# Mutations in an antibody Fv designed against a YutD family protein

The target is a YutD family protein from the Terrabacteria group, possibly a single domain of it: MIIVNGKVFELVKEYREAFNEQVFREKYTEALDKYDVIVGDISSNILRLKGFTTKDPTSPNYVKNIPDYINESCNYNCPYFILKRVKNNE

The starting binder is an antibody Fv: VH: QVQLTESGPGLVAPSQSLSITCTVSGFSVSDYSLHWVRQPPGKGLEWLVVIELEVMRTYNSALKSRLSISKDNSKSQVFLKMNSLQTDDTAMYYCARSLVLEYWGQGTTLTVSS VL: DIELTQSPATLSVTPGDSVSLSCRASQSVSRQLHWYQQKSHESPRLLIKYASTLESGIPSRFSGSGSGTDFTLSINSVETEDFGMYFCQQNAIPRYTFGGGTKLEIK

Predicted complex (target, then binder):
């Protein structure tokens, strides 16, 4: 369970141990707040984050586009992870 | 509390199809990945398939042609279908939650026998 | 595919003994190697995640170590409830795979 800006995330997928919580917190920006899915990829030792959504199939950021994003942005075999925002249960 | 419960037909003849259901409670099926794992009697565990992010599915490549997975968010259910059953598909079938399989159901036994 | 080889296949011990179980991967899985316990007629139970992180509610006598291809689950002072099967599992690369298991049994 990962908590950033009061939002709780589930690590859904991790390829080649890509996820580091401290680095994720450092790279997280409020521009990502509107997305319920975050993809992180590591190219040239730099983490990049991109927001995606499960809520709108017509969005260019719909989760079905994640494989194409990874193929275009990750150098061959680069580490990546996928986080899903989950509901807070109190 | 998180709970997963599998249910299925128990006994099926060879060449028939399997349909088993994982019913969950204590979490939203839309927020987590759900996996199917099987275990033949007295043997080890074999991962079958995962459904994640509403529309993403990853299959055990050795079984992909015979497997499908779907879910119904409103019923809190995930479904496994397997076609062309053979006797070596006899196993306990489990559903499990999350990338690191942290919650498991109790399993449901499938016997494939003529 | 990544093959996980567990050794030994069976380990016979007396309660109070300390033991180590081995899991070897055919190629690197970094630290994405997890350990499960399965007692007779029960579902698997997560013990250790990411090679060395103890799952909540698991006794501290369990520990894990390793990275890459060679991993160890250690049980310090085995208790009677610890007897059963132990499986390692990798989720770094689909198809996700389990080891063949180590049976921990009473001597």
């Amino acid at each position: 369970m990962i908590i950033v800006n009061g939002k709780v995330f589930e690590l859904v997928k991790e390829y080649r141990e890509a996820f580091n919580e401290q680095v994720f917190r450092e790279k997280y920006t409020e521009a990502l707040d509107k997305y319920d899915v975050i993809v992180g990829d590591i190219s040239s030792n730099i983490l990049r984050l991109k927001g995606f959504t499960t809520k709108d199939p017509t969005s260019p950021n719909y989760v079905k586009n994640i494989p194409d994003y990874i193929n275009e942005s990750c150098n061959y075999n680069c580490p990546y992870f996928i986080l899903k925002r989950v509901k807070n249960n109190e | 509390q998180v709970q997963l419960t599998e249910s299925g037909p128990g006994l099926v003849a060879p060449s028939q199809s399997l349909s088993i259901t994982c019913t969950v409670s204590g979490f939203s099926v839309s927020d987590y990945s759900l996996h199917w794992v099987r275990q033949p009697p007295g043997k080890g565990l074999e991962w079958l398939v995962v459904i994640e992010l509403e529309v993403m599915r990853t299959y055990n490549s050795a079984l992909k042609s015979r497997l499908s997975i779907s879910k119904d968010n409103s019923k809190s259910q995930v479904f496994l279908k397997m076609n062309s059953l053979q006797t070596d598909d006899t196993a306990m079938y489990y559903c499990a939650r999350s990338l690191v399989l942290e919650y498991w159901g109790q399993g449901t036994t499938l016997t494939v026998s003529s | 595919d990544i093959e996980l080889t567990q050794s030994p296949a069976t380990l016979s011990v007396t309660p109070g003994d300390s033991v180590s179980l081995s899991c070897r991967a055919s190629q690197s899985v970094s630290r994405q190697l997890h350990w499960y316990q399965q007692k007779s007629h029960e579902s698997p139970r997560l013990l250790i995640k990411y090679a060395s992180t103890l799952e909540s509610g698991i006794p501290s006598r369990f520990s894990g170590s390793g990275s890459g291809t060679d991993f160890t689950l250690s049980i310090n002072s085995v208790e009677t409830e610890d007897f059963g099967m132990y499986f390692c599992q990798q989720n770094a690369i689909p198809r996700y795979t389990f080891g063949g298991g180590t049976k921990l049994e009473i001597k």

Binder residues carry H: (heavy chain) or L: (light chain), and target residues have no prefix. Numbering is sequential along each chain. All structures and outcomes here come from computational prediction, not from measurement.

The site centres on a strand running from Glu10 to Tyr15 and the following loop at Arg16 and Glu17. The light chain initially covers Glu14 to Glu17. The heavy chain meets Glu10 to Glu14 and nearby residues, including Val63, Lys84 and Val86.

## 1. H:Thr58Asp and L:Ser30Gly

With H:Thr58Asp and L:Ser30Gly, the design ranks better than the start and becomes the running best. In CDR-H2, a threonine that only grazes Lys13 becomes an aspartate that forms a salt bridge with it. In CDR-L1, glycine gives up most of serine's contact with Glu17. Elsewhere, H:Met56 gains packing against Ile66, L:Ile93 against Arg16 and L:Pro94 against Tyr15. The charge pair plausibly contributes, but neither mutation is tested alone.

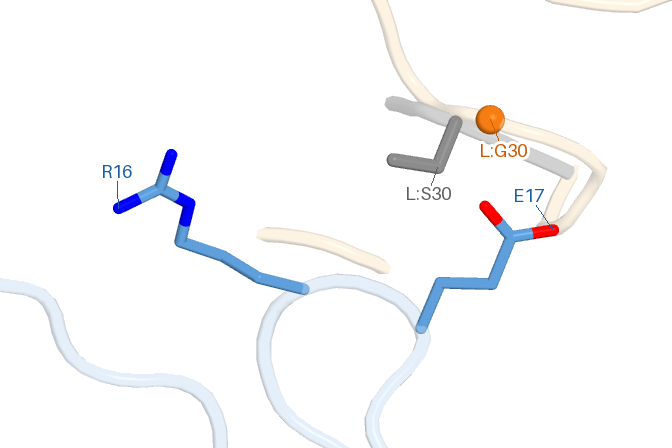
L:Ser30Gly beside Arg16 and Glu17, with the old side chain in gray, the new in orange and target residues in blue. Only one of the repeated predictions is pictured each time, with dashes for its possible hydrogen bonds; only those that persist from model to model count as bonds in the text.

## 2. L:Gln32Tyr

Predicted affinity falls sharply with L:Gln32Tyr. This CDR-L1 glutamine hydrogen-bonds to the backbone of Glu14 and Glu17. Tyrosine lies against both residues and bonds to Glu14, but loses those backbone bonds. The backbone bond from L:Arg31 to Glu17 also goes, as does some heavy-chain packing. A rigid ring probably cannot reproduce the amide's fit against the main chain, and glutamine stays.

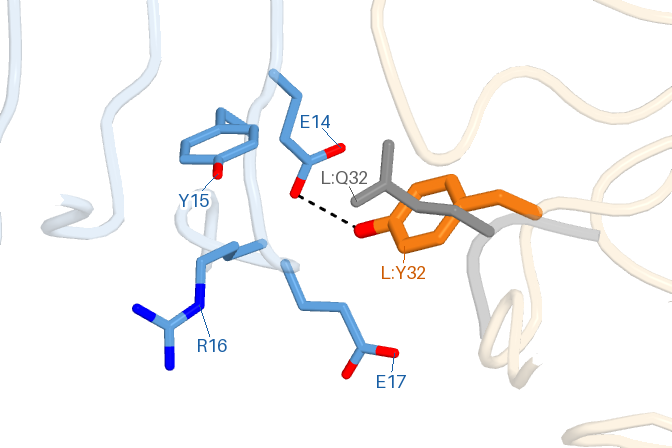
L:Gln32Tyr with Glu14, Tyr15, Arg16 and Glu17.

## 3. H:Tyr32Val and L:Tyr50Pro

Together, H:Tyr32Val and L:Tyr50Pro rank far worse than the running best and are discarded. Valine in CDR-H1 still touches Glu10, whereas proline in CDR-L2 loses the tyrosine's hydrogen bond to Glu14 and makes no lasting contact. H:Ser33 and H:Leu99 also lose their hold on Val12. The missing bond, proline's backbone constraint or the smaller heavy-chain side chain could each be responsible.

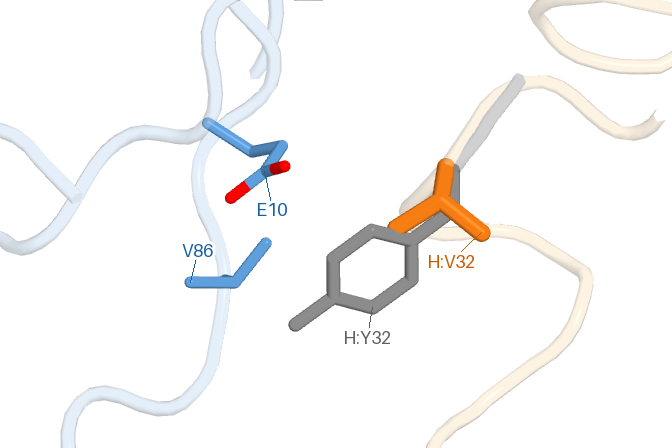
H:Tyr32Val beside Glu10 and Val86.

## 4. H:Val55Tyr

The H:Val55Tyr variant is expected to be a stronger binder and is carried forward. Valine in CDR-H2 rests against the helical residues Val63 and Lys64. Tyrosine keeps both contacts and reaches Tyr62, adding packing and a hydrogen bond. This longer reach appears to outweigh the loss of contacts from H:Ser33 to the Val12 backbone and from H:Leu53 to Val37.

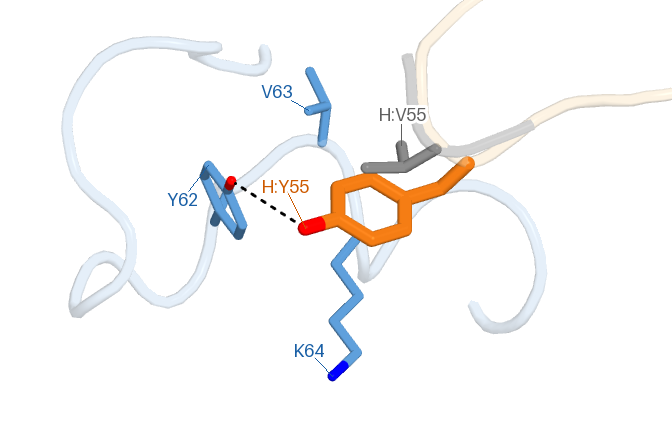
H:Val55Tyr with Tyr62, Val63 and Lys64.

## 5. L:Gly30Lys

L:Gly30Lys leaves predicted binding essentially unchanged, so glycine remains. Lysine packs against Glu17, which glycine scarcely reaches, and L:Gln32 also gains contact there. Despite the opposite charges, no salt bridge appears, which may explain why the added contact brings no benefit.

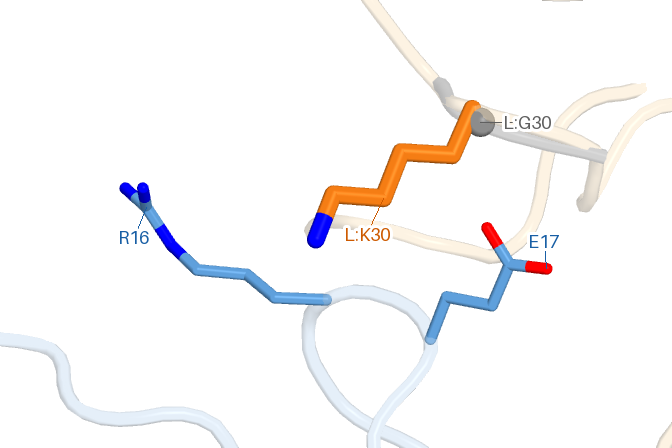
L:Gly30Lys near Arg16 and Glu17.

## 6. L:Pro94Asn

L:Pro94Asn ranks about level with the running best and is not kept. Asparagine in CDR-L3 preserves proline's packing against Tyr15 and adds a hydrogen bond to Lys13. H:Ser33 regains its bond to Val12, but H:Ser98 loses its bond to Glu10, and some packing on Glu14 and Arg16 disappears. Gains and losses may cancel.

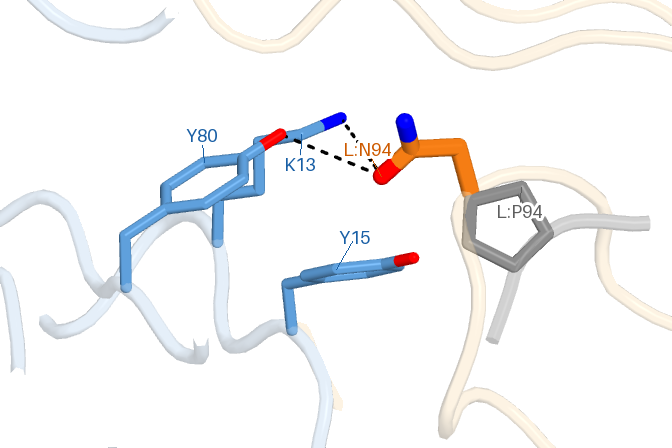
L:Pro94Asn with Lys13, Tyr15 and Tyr80.

## 7. H:Tyr32Trp

H:Tyr32Trp is expected to hurt binding substantially, and tyrosine is retained. Tryptophan keeps the contacts with Glu10 and Val86 and adds packing and a hydrogen bond at Glu90. In CDR-H2, however, H:Leu53 loses Val12 and Lys84, and H:Met56 loses Ile82. The bulkier ring may shift the heavy chain, making a local gain at the expense of packing in the neighbouring loop.

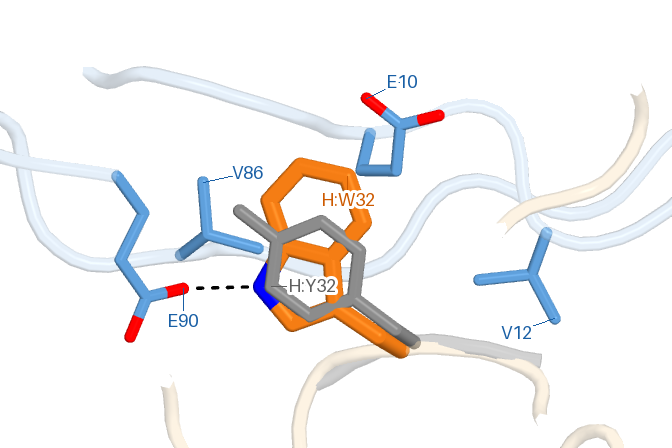
H:Tyr32Trp among Glu10, Val12, Val86 and Glu90.

## 8. L:Gln32Ser and L:Ile93Gly

Predicted binding is reduced by L:Gln32Ser with L:Ile93Gly, and neither is adopted. Serine seems too short for glutamine's backbone hydrogen bonds and only brushes Glu17. Glycine in CDR-L3 removes nearly all of isoleucine's packing against Tyr15 and Arg16. The bond from L:Tyr50 to Glu14 is lost too. The result agrees with trial 2 on the value of glutamine, although the cost cannot be assigned to either mutation.

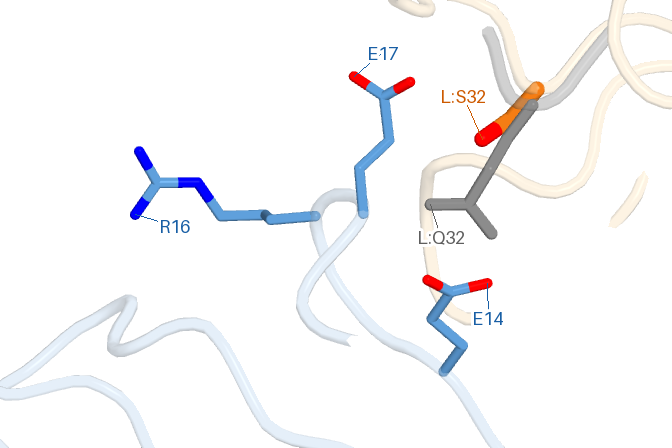
L:Gln32Ser beside Glu14, Arg16 and Glu17.

## 9. L:Ala92Tyr

Predicted affinity rises with L:Ala92Tyr, which joins the running best. Alanine in CDR-L3 engages Arg16 through a hydrogen bond between the two backbones. Tyrosine preserves that bond and adds packing against Arg16 and Glu17, although H:Leu99 loses contact with Val12. The ring probably helps by covering more of the target loop from an already anchored position.

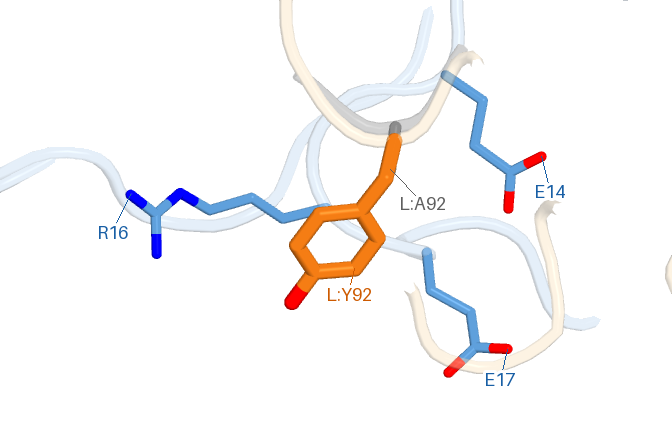
L:Ala92Tyr with Glu14, Arg16 and Glu17.

## 10. L:Ile93Met

L:Ile93Met makes no appreciable difference to predicted affinity. Methionine lies against Tyr15 and Arg16 as isoleucine does, suggesting that either a branched or a flexible hydrophobic side chain serves here. Isoleucine stays.

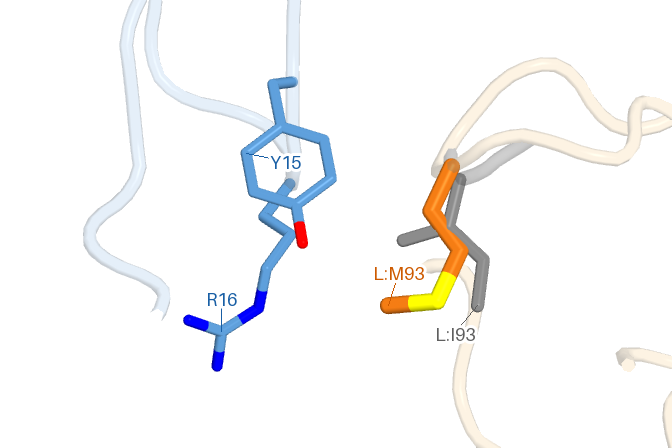
L:Ile93Met beside Tyr15 and Arg16.

## 11. H:Glu52Asp

With H:Glu52Asp the design ranks about the same, and glutamate is kept. In CDR-H2, glutamate packs against Val12 and Lys13. The shorter aspartate forms a salt bridge with Lys13 but leaves Val12. H:Leu53 also loses Val12, while H:Ser33 and H:Leu99 regain it. Another acidic partner may offer little to a lysine already paired with H:Asp58.

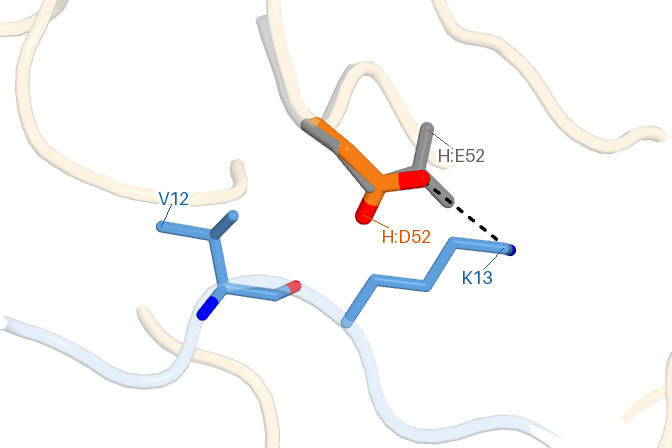
H:Glu52Asp near Val12 and Lys13.

## 12. H:Met56Ile and L:Glu55Met

The combination of H:Met56Ile and L:Glu55Met is expected neither to help nor to hurt, and is left out. Isoleucine keeps methionine's hydrophobic contacts with Ile66 and Pro67 and adds Ile82, while H:Leu53 trades Val12 for Val37. The CDR-L2 position makes no stable contact with either side chain. The hydrophobic packing seems mainly to be rearranged.

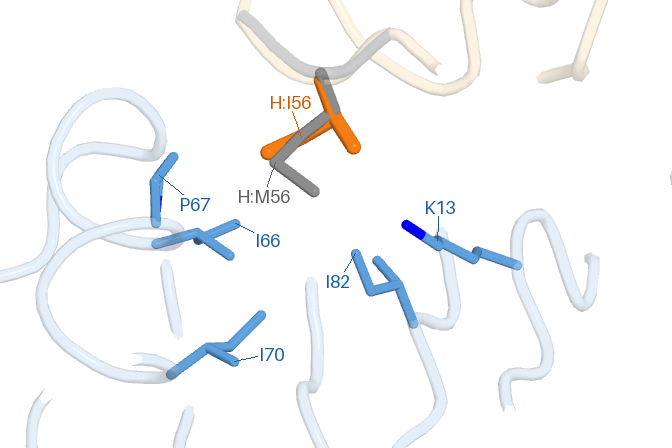
H:Met56Ile with Lys13, Ile66, Pro67, Ile70 and Ile82.

## 13. H:Asp31Val

H:Asp31Val is expected to give a weaker binder, so aspartate remains. This CDR-H1 residue forms a salt bridge with Lys84 and touches Val86, though it sits near the like-charged Glu90. Valine packs against Lys84 and Val86 but cannot pair with the charge. Contacts from H:Tyr32 to Val86, H:Ser98 to Glu10 and H:Leu99 to Glu14 also disappear, despite gains at Val12 and Val37. The salt bridge appears to be worth more than relief from repulsion.

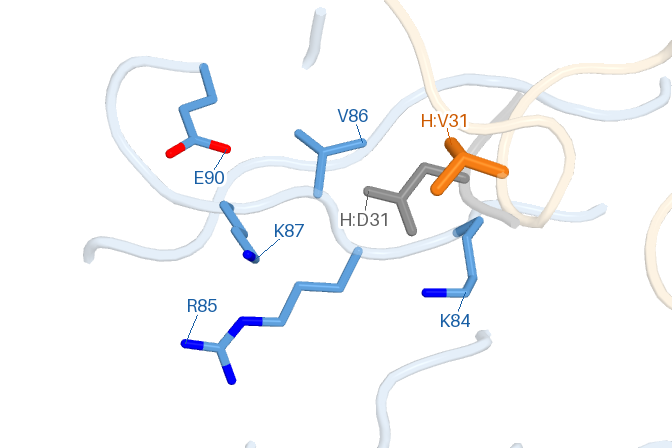
H:Asp31Val with Lys84, Arg85, Val86, Lys87 and Glu90.

## 14. H:Tyr32Phe and H:Leu99Ile

Predicted binding holds roughly steady with H:Tyr32Phe and H:Leu99Ile, and the running best stands. Phenylalanine keeps Glu10 and Val86 and also touches Met1. Isoleucine in CDR-H3 retains leucine's contacts with Leu11, Lys13 and Glu14. Unless the two effects offset each other, the tyrosine hydroxyl and leucine's exact branching seem dispensable.

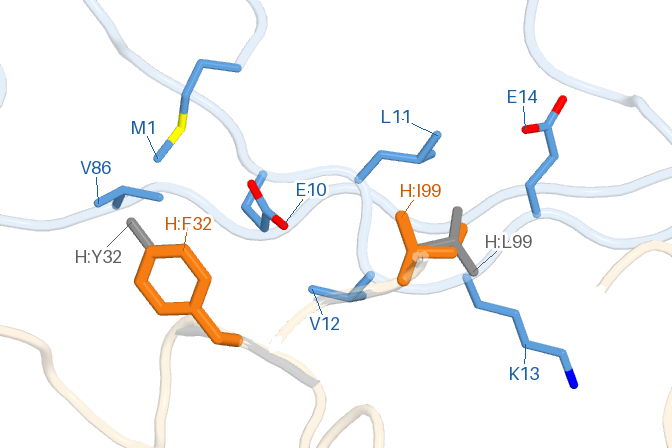
H:Tyr32Phe and H:Leu99Ile with Met1, Glu10 to Glu14, and Val86.

## 15. H:Leu53Phe

H:Leu53Phe ranks on a par with the running best and is not carried forward. Leucine in CDR-H2 contacts Val12 and Lys84, whereas phenylalanine meets Ile66 and Ile82. The ring apparently exchanges one patch of packing for another of similar value.

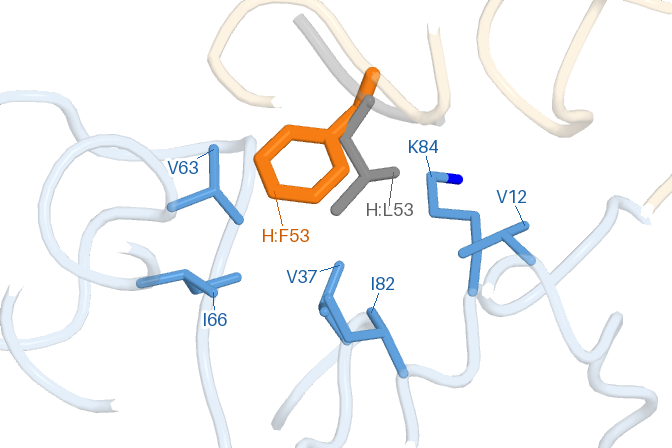
H:Leu53Phe among Val12, Val37, Val63, Ile66, Ile82 and Lys84.

## The final design and what the predictions favor

The best design overall comes from trial 9. It carries H:Val55Tyr, H:Thr58Asp, L:Ser30Gly and L:Ala92Tyr, ranks far better than the start and has a confidently predicted interface.

Final sequence: VH: QVQLTESGPGLVAPSQSLSITCTVSGFSVSDYSLHWVRQPPGKGLEWLVVIELEYMRDYNSALKSRLSISKDNSKSQVFLKMNSLQTDDTAMYYCARSLVLEYWGQGTTLTVSS VL: DIELTQSPATLSVTPGDSVSLSCRASQSVGRQLHWYQQKSHESPRLLIKYASTLESGIPSRFSGSGSGTDFTLSINSVETEDFGMYFCQQNYIPRYTFGGGTKLEIK

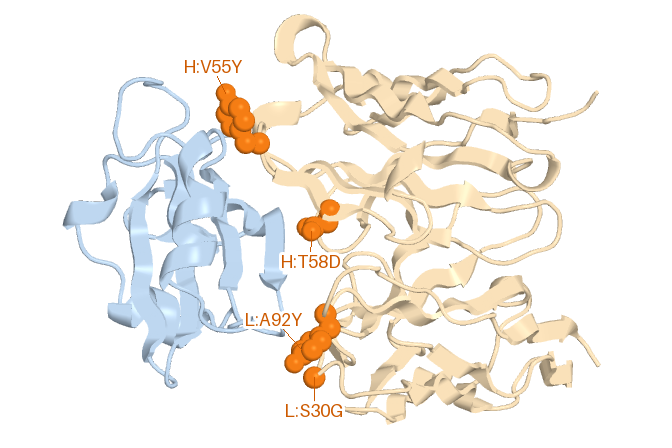
The final complex, with the target in pale blue, the binder in pale orange and side chains that differ from the start as orange spheres.

The predictions favor tyrosine at H:55, against Tyr62 to Lys64, and at L:92, against Arg16 and Glu17. Each adds contacts while keeping those its position already makes. They also favor acidic partners for the target's lysines: H:Asp31 for Lys84 and, less certainly, H:Asp58 for Lys13.

Along the central strand and loop, the modelled interface rests on L:Gln32 bonding to the backbone, supported by hydrogen bonds from L:Tyr50 to Glu14 and H:Ser98 to Glu10. Hydrophobic side chains at H:53, H:56, H:99 and L:93 supply packing with some freedom of shape, while H:32 appears to suit a ring the size of tyrosine or phenylalanine.

The predictions disfavor tryptophan at H:32, tyrosine at L:32 and valine at H:31, as well as the paired replacements with smaller residues at H:32 and L:50 or at L:32 and L:93. A new hydrogen bond or salt bridge is not enough to raise predicted affinity reliably, particularly when contacts are lost elsewhere.